The target is UPF0398 protein FD06_GL000141, from Lactobacillaceae.

Target sequence: MNRIWITGYRNYELGIFKNDDAKVKIIKQIIKRKILEYVEDGLEWVISGGNLGVEQWASEVVCDLKNNYEDQMIKNAIILPFEDFGNAWKENNKENLFKLLNEADFHLSLSQDGYKSPIQFKNYQKFMLKHTDKALLIYDSEHLGKSQYDLNKIIEYNKQNPSYDYEIIDFYELQELANEIQYKEY

Starting nanobody, numbered sequentially along the chain: QVQLVESGGGLVQAGGSLRLSCAASRRSSSIIIMAWFRQAPGKEREFVAKIFWSILDTTYGDSVKGRFTISRDKGKNTVYLQMDSLKPEDTAVYYCAAVVLDEEDRYGDDGLYWGQGTQVTVSS

Predicted complex (target, then binder):
Amino acid sequence: MNRIWITGYRNYELGIFKNDDAKVKIIKQIIKRKILEYVEDGLEWVISGGNLGVEQWASEVVCDLKNNYEDQMIKNAIILPFEDFGNAWKENNKENLFKLLNEADFHLSLSQDGYKSPIQFKNYQKFMLKHTDKALLIYDSEHLGKSQYDLNKIIEYNKQNPSYDYEIIDFYELQELANEIQYKEY
Amino acid sequence: QVQLVESGGGLVQAGGSLRLSCAASRRSSSIIIMAWFRQAPGKEREFVAKIFWSILDTTYGDSVKGRFTISRDKGKNTVYLQMDSLKPEDTAVYYCAAVVLDEEDRYGDDGLYWGQGTQVTVSS
């Protein structure tokens, strides 16, 4: 079984505040390309968290693939660090998360309590590393964001488990895809 | 926690300039991004500009590119917005915002700290 953890920037870290922002399309397109590439290598599950941005966009890509290609067998799992994750968000963001959880093939809250401490996020990261074979990270280490914590754990885990692979899509790669798309549309 | 205080708003004629400032509290050592947003009456809050704190990488909203410049002074924990060639449609409350890298802020909220805002009015 091949399982991938997809994580990365929150939307606000990229200056994205509307769902129709062109950057969202670019990021979702590269996630889609990577998923299809990995499916040829035996990928069965895309596993992500519930955070706004890359984590939710990865879930959306899987849902779109399943809807548009009826013989696609790829599955989507959403793992939350605790039970009331997202409860403090604006109403439309809460509704979007609820929709994604309902559409997912599997979802799980690791802690049955609400938020209590940062240890719940550390336990989440341990779970994600233990239950996946590879990580895909939309992140650029020269542009610090919250996913730096995920990158640090992935690198540490890879050093102790060399068979655990990871891939990083940085701003250079995102810009290359953006240029390619603009050229093709003209 | 980070507290943000904007200043520099006011009334200006079309074609004029203003410079906004936003000072961050002394608990701002882990700031990674500073940004400006604006909200005109009856409209949604709009992204104006952002700057990565450590490397001076900047991004602008389409409506302000070429007219507005974001900058910062790390020694004063302050971000600035230089607004040139102002238009009546730039009239809004301008908000400073910050992203802070803090383990306790990994809670999964919208992740932004907000100032109280400063009014900018551009008369024709």

All structures here are computed, and every binding outcome is a prediction drawn from them rather than a measurement.

Step 1. Is binding impaired by mutating the binder from I to W at position 32, L to W at 101 and D to F at 110?

Result: Yes, severely, the prediction says. In the parent (the best design so far, initially the starting nanobody), I32 of CDR1 rests on target L144 and G145, while L101 of CDR3 meets target L144, K146 and Y149. D110 only grazes the target. The variant has no reliable pose, so crowding by the larger rings is just a guess.

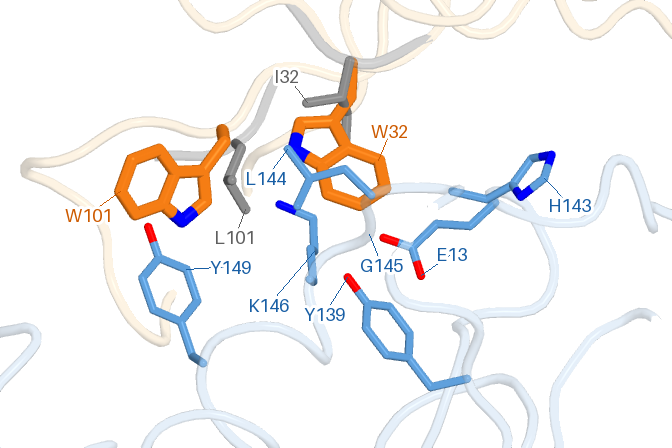
I to W at 32 and L to W at 101, overlaid on the parent's pose near target L144, K146 and Y149, with old side chains gray, new ones orange and target residues blue. Here and below, any dashes link polar atoms that lie close in one sampled model; a bond that most other predictions lack is treated as absent in the text.

Step 2. Are R to G at position 106 and G to S at 111, both in CDR3, likely to harm binding?

Result: Yes, predicted binding is weaker. The parent's R106 lies against target F121 and Y149, and G111 skims target Y12 and K146. Glycine at 106 removes that side chain and may loosen the loop, but the variant cannot be placed with confidence.

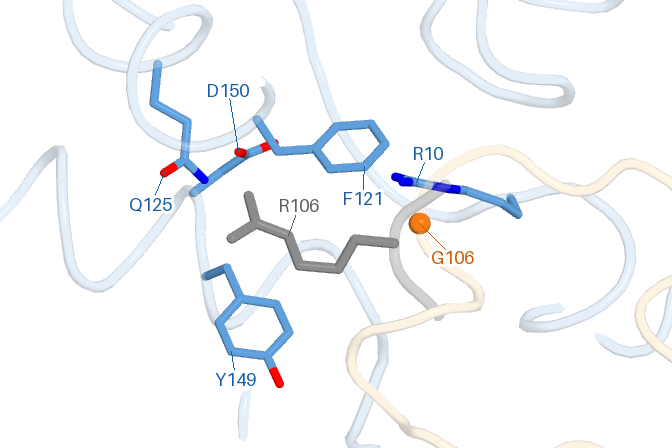
R to G at 106, with target F121 and Y149.

Step 3. Do D to H at position 57, Y to W at 107 and G to L at 111 leave binding better or worse than the parent's?

Result: Much worse, as modelled. The parent's D57, in CDR2, hydrogen-bonds to target H143, and its Y107 nestles among target F82, Y115 and F121. All the replacements add bulk, but without a trustworthy pose none can be singled out.

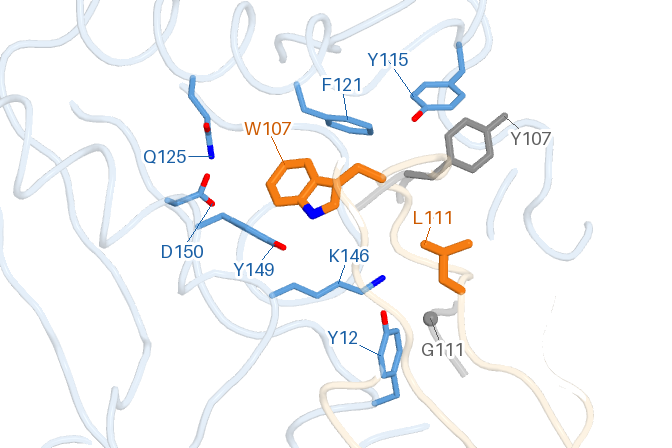
Y to W at 107 and G to L at 111, with target Y12, Y115 and F121.

Step 4. Should I to L at position 32 with Y to D at 107 be avoided?

Result: Not necessarily; the pair is predicted to be neutral. Binder L32 only brushes target L144, and D107 gives up the tyrosine's aromatic contacts. Binder E104 now meets target F121 and Y149, which may compensate. The starting design remains the parent.

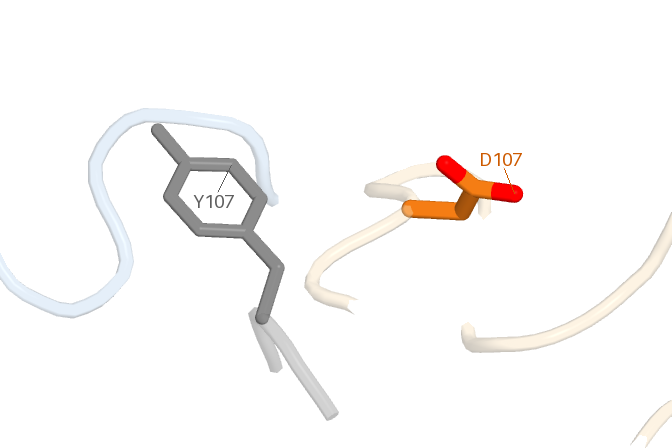
Y to D at 107, with the old binder overlaid on the new pose and no target residue near enough to draw.

Step 5. On a budget that covers only improvements, do I to L at position 33 and I to P at 55 qualify?

Result: They qualify; predicted binding rises greatly. In CDR1, I33 leaned on target E13, whereas L33 lightly touches target Y12, E13, G15 and F17. In CDR2, P55 keeps the contact with target H143, although binder F52 leaves it. Binder K50 gains a hydrogen bond to the target's G15 backbone, and binder V99 reaches target E13.

The new contacts involve unchanged residues, suggesting that the binder seats differently, perhaps through leucine's shape or proline's stiffness. Both mutations are carried into the new parent.

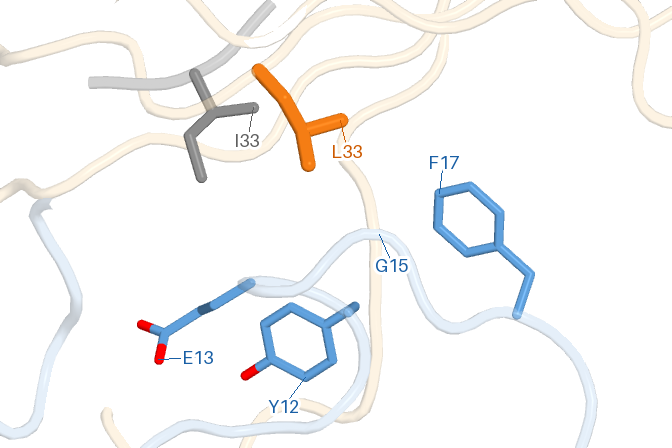
I to L at 33, with target Y12, E13, G15 and F17.

Step 6. Where do V to F at position 100, R to Y at 106 and D to E at 109 belong: stronger binder, weaker binder or no change?

Result: No change is predicted, and the parent stays. Binder F100, like the valine, hardly meets target K146. Y106 settles against target Y115, which this parent's arginine only grazes. E109 keeps the salt bridge to target K146 and the backbone hydrogen bond with target Y12, but drops the aspartate's other bond to Y12. Binder I32 also leaves target L144, so gains and losses may cancel.

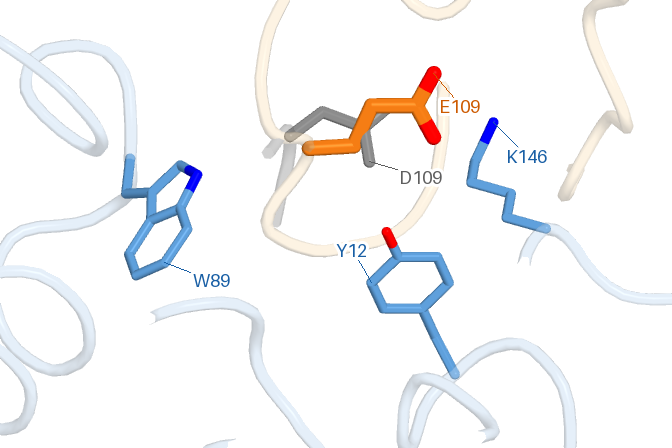
D to E at 109, with target Y12, W89 and K146.

Step 7. Is binding impaired by V to F at position 100, Y to K at 107 and D to E at 109?

Result: No, it is predicted to be preserved. Binder F100 adds a backbone hydrogen bond with target K146, and K107 lies on target Y115 where the tyrosine met F121. E109 trades its links to target Y12 and K146 for a backbone bond with W89. As in step 4, the tyrosine at 107 seems replaceable. The parent is unchanged.

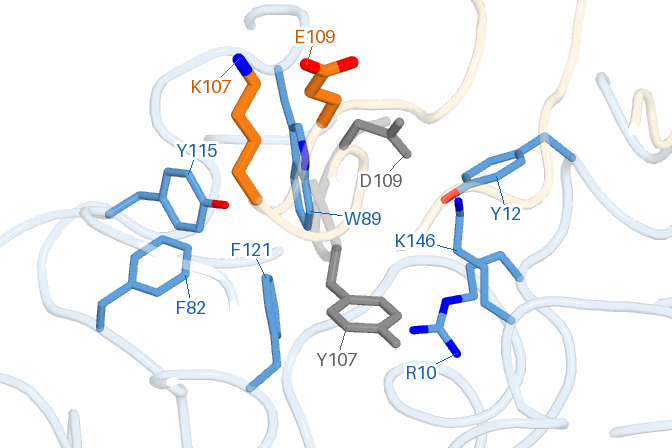
Y to K at 107 and D to E at 109, with target Y12, W89, Y115, F121 and K146.

Step 8. Are F to L at position 52, R to N at 106 and L to A at 112 likely to be harmful?

Result: Yes, computed binding falls steeply. Binder residue 52 moves from target L14 to H143, N106 makes only faint contact, and A112 loses the leucine's hold on target F17. The contacts with target G15 and E13 gained in step 5 disappear too. Smaller side chains plausibly leave this stretch of the target poorly covered.

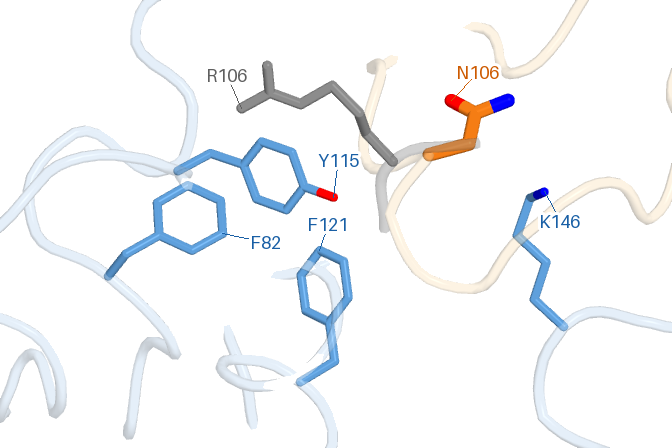
R to N at 106, with target Y115, F121 and K146.

Step 9. Do D to S at position 109 and G to K at 111 leave binding better or worse?

Result: Far worse, by prediction. Binder S109 retains the backbone bond with target Y12 but loses the aspartate's other bond to it and the salt bridge to target K146. K111 finds no lasting partner. Removing an acid and adding a base near a target lysine may be costly, though step 7 tolerates losing the bridge.

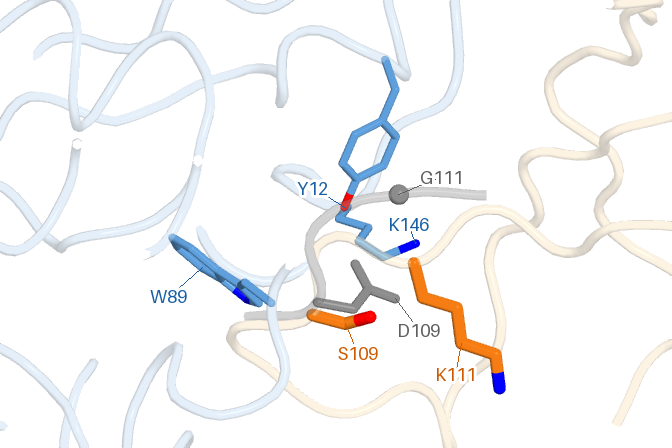
D to S at 109 and G to K at 111, with target Y12, W89 and K146.

Step 10. Should D to T at position 102 with G to E at 111 be avoided?

Result: Yes, predicted binding drops sharply. Binder residue 102 only skims target Y149 either way. E111 presses against target Y12 and K146 and forms a salt bridge with the lysine, so the contacts do not explain the loss. Every variant replacing G111 has fared worse, hinting that the loop needs glycine's small size or backbone freedom.

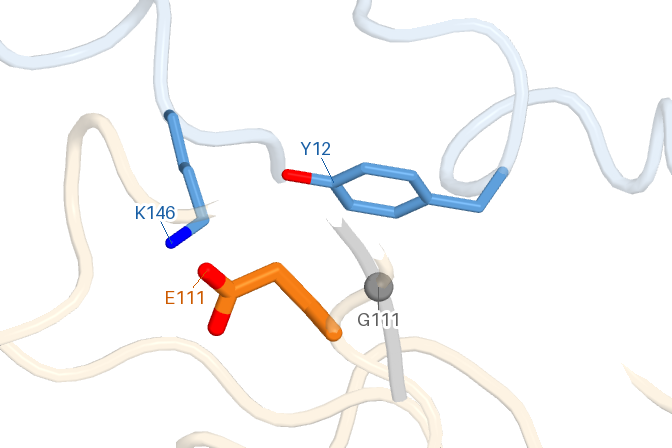
G to E at 111, with target Y12 and K146.

Step 11. If only improvements are worth making, do F to H at position 52 and R to W at 106 qualify?

Result: They do not; modelled binding goes down heavily. Binder W106 spreads over target F121, Q125, K146 and Y149, far beyond the arginine's light touch. H52 leaves target L14 for H143 and bonds to the L144 backbone. As in step 8, the contacts with target G15 and E13 vanish, suggesting that F52 helps seat the binder there.

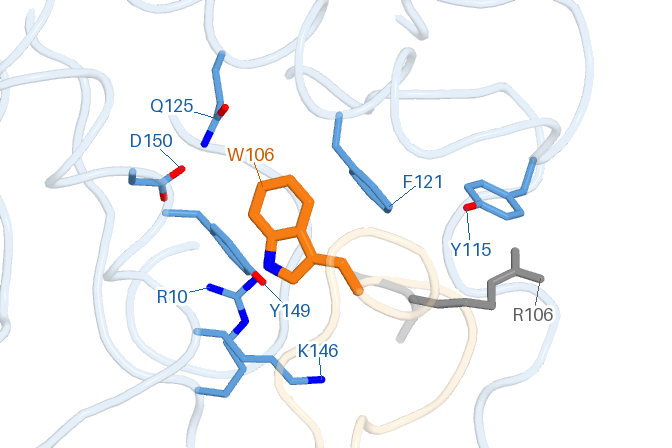
R to W at 106, with target F121, Q125, K146 and Y149.

Step 12. Which bin suits L to F at position 101, R to K at 106 and D to G at 110: stronger, weaker or unchanged?

Result: A much weaker binder is predicted. F101 keeps the leucine's partners and adds target G145, while K106 has no stable contact. The parent's D110 rests on target W89 and hydrogen-bonds to N93 and the K90 backbone. Glycine gives all this up, a plausible cause, and binder F47 also loses target F17.

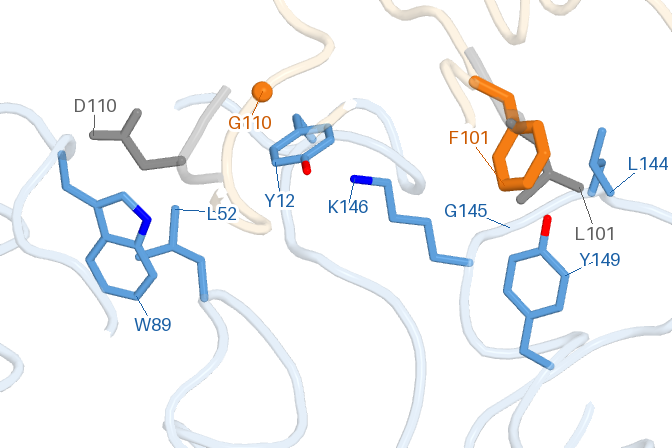
L to F at 101 and D to G at 110, with target W89, L144, G145, K146 and Y149.

Step 13. Is binding impaired by L to A at position 33 and L to F at 112?

Result: Yes, a large loss is predicted. The parent's L33 lightly borders target F17, and its L112 sits against the same ring. Shrinking one and enlarging the other may spoil the fit, but no dependable pose emerges to show it.

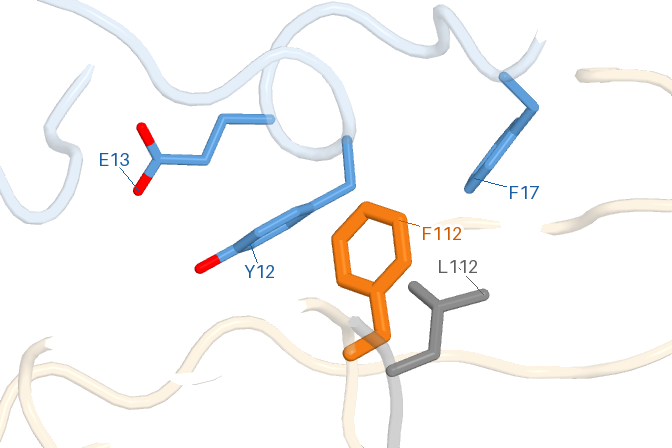
L to F at 112, with target Y12, E13 and F17.

Step 14. Are P to H at position 55 and V to Y at 99 likely to be harmful?

Result: Yes, very harmful according to the prediction. The parent's P55 contacts target H143, and its V99, in CDR3, fits against target Y12 and E13. Tyrosine may be too large there, or proline's rigidity may be missed; the variant's placement is too uncertain to tell.

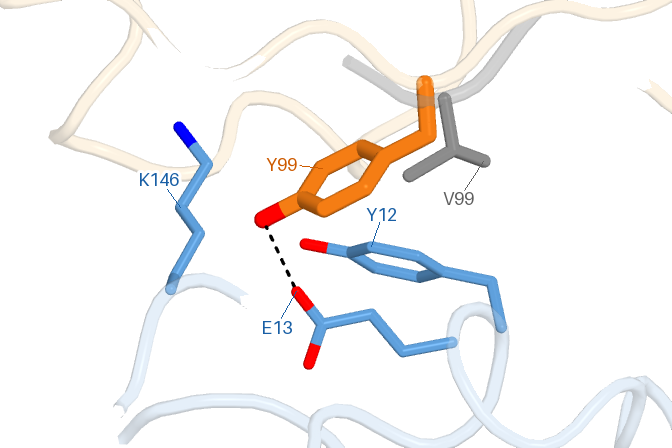
V to Y at 99, with target Y12, E13 and K146.

Step 15. Do R to Y at position 106, G to V at 108 and D to E at 109 leave binding better or worse?

Result: Better, as computed. Where the arginine made only glancing contact, binder Y106 lies against target F121, K146 and Y149, hydrogen-bonds to D150 and makes a backbone bond with R10. Its ring and hydroxyl suit this mix of aromatic and polar neighbours. V108 keeps glycine's backbone bond with target W89 and adds contact with Y115. E109 retains the K146 salt bridge while exchanging target Y12 for W89. Binder Y107 also reaches target Y124.

The same mutations at 106 and 109 were part of neutral step 6, so V108 may help position the loop, though that step also had F100. All three mutations are kept.

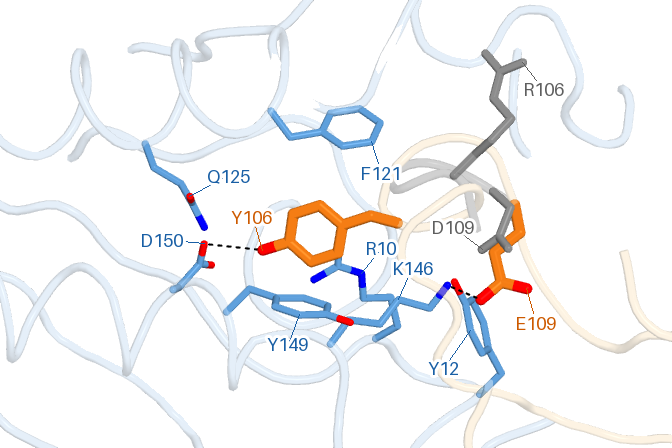
R to Y at 106 and D to E at 109, with target R10, F121, K146, Y149 and D150.

The best design overall combines steps 5 and 15. It has a confidently modelled interface and is predicted to bind far better than the start.

Final sequence: QVQLVESGGGLVQAGGSLRLSCAASRRSSSIILMAWFRQAPGKEREFVAKIFWSPLDTTYGDSVKGRFTISRDKGKNTVYLQMDSLKPEDTAVYYCAAVVLDEEDYYVEDGLYWGQGTQVTVSS

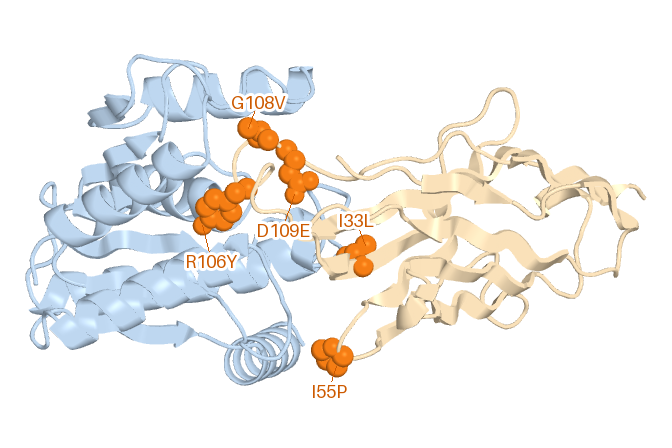
The whole final complex, with the target pale blue, the binder pale orange and the mutated side chains as orange spheres.

The predictions favor a binder that covers the target's Y12 to F17 stretch with closely fitting nonpolar side chains: F52 on target L14, V99 on Y12 and E13, and F37, F47 and L112 on F17. Binder K50 bonds to the target's G15 backbone, and the pairing of L33 with P55 appears to support this seating.

In CDR3, they favor leucine at 101 against target L144, K146 and Y149, and tyrosine at 106 by target F121 and D150, accompanied by valine at 108. An acid suits 109, beside target K146, and aspartate suits 110, beside target K90 and N93. Position 107 is more tolerant, despite its extensive contacts.

They disfavor variants that replace G111, F52 or L112, remove the acid at 109 or 110, or put large rings at 99 or 101. Since mutations always came in groups, each of these preferences is an inference, and added contacts alone do not guarantee better predicted binding.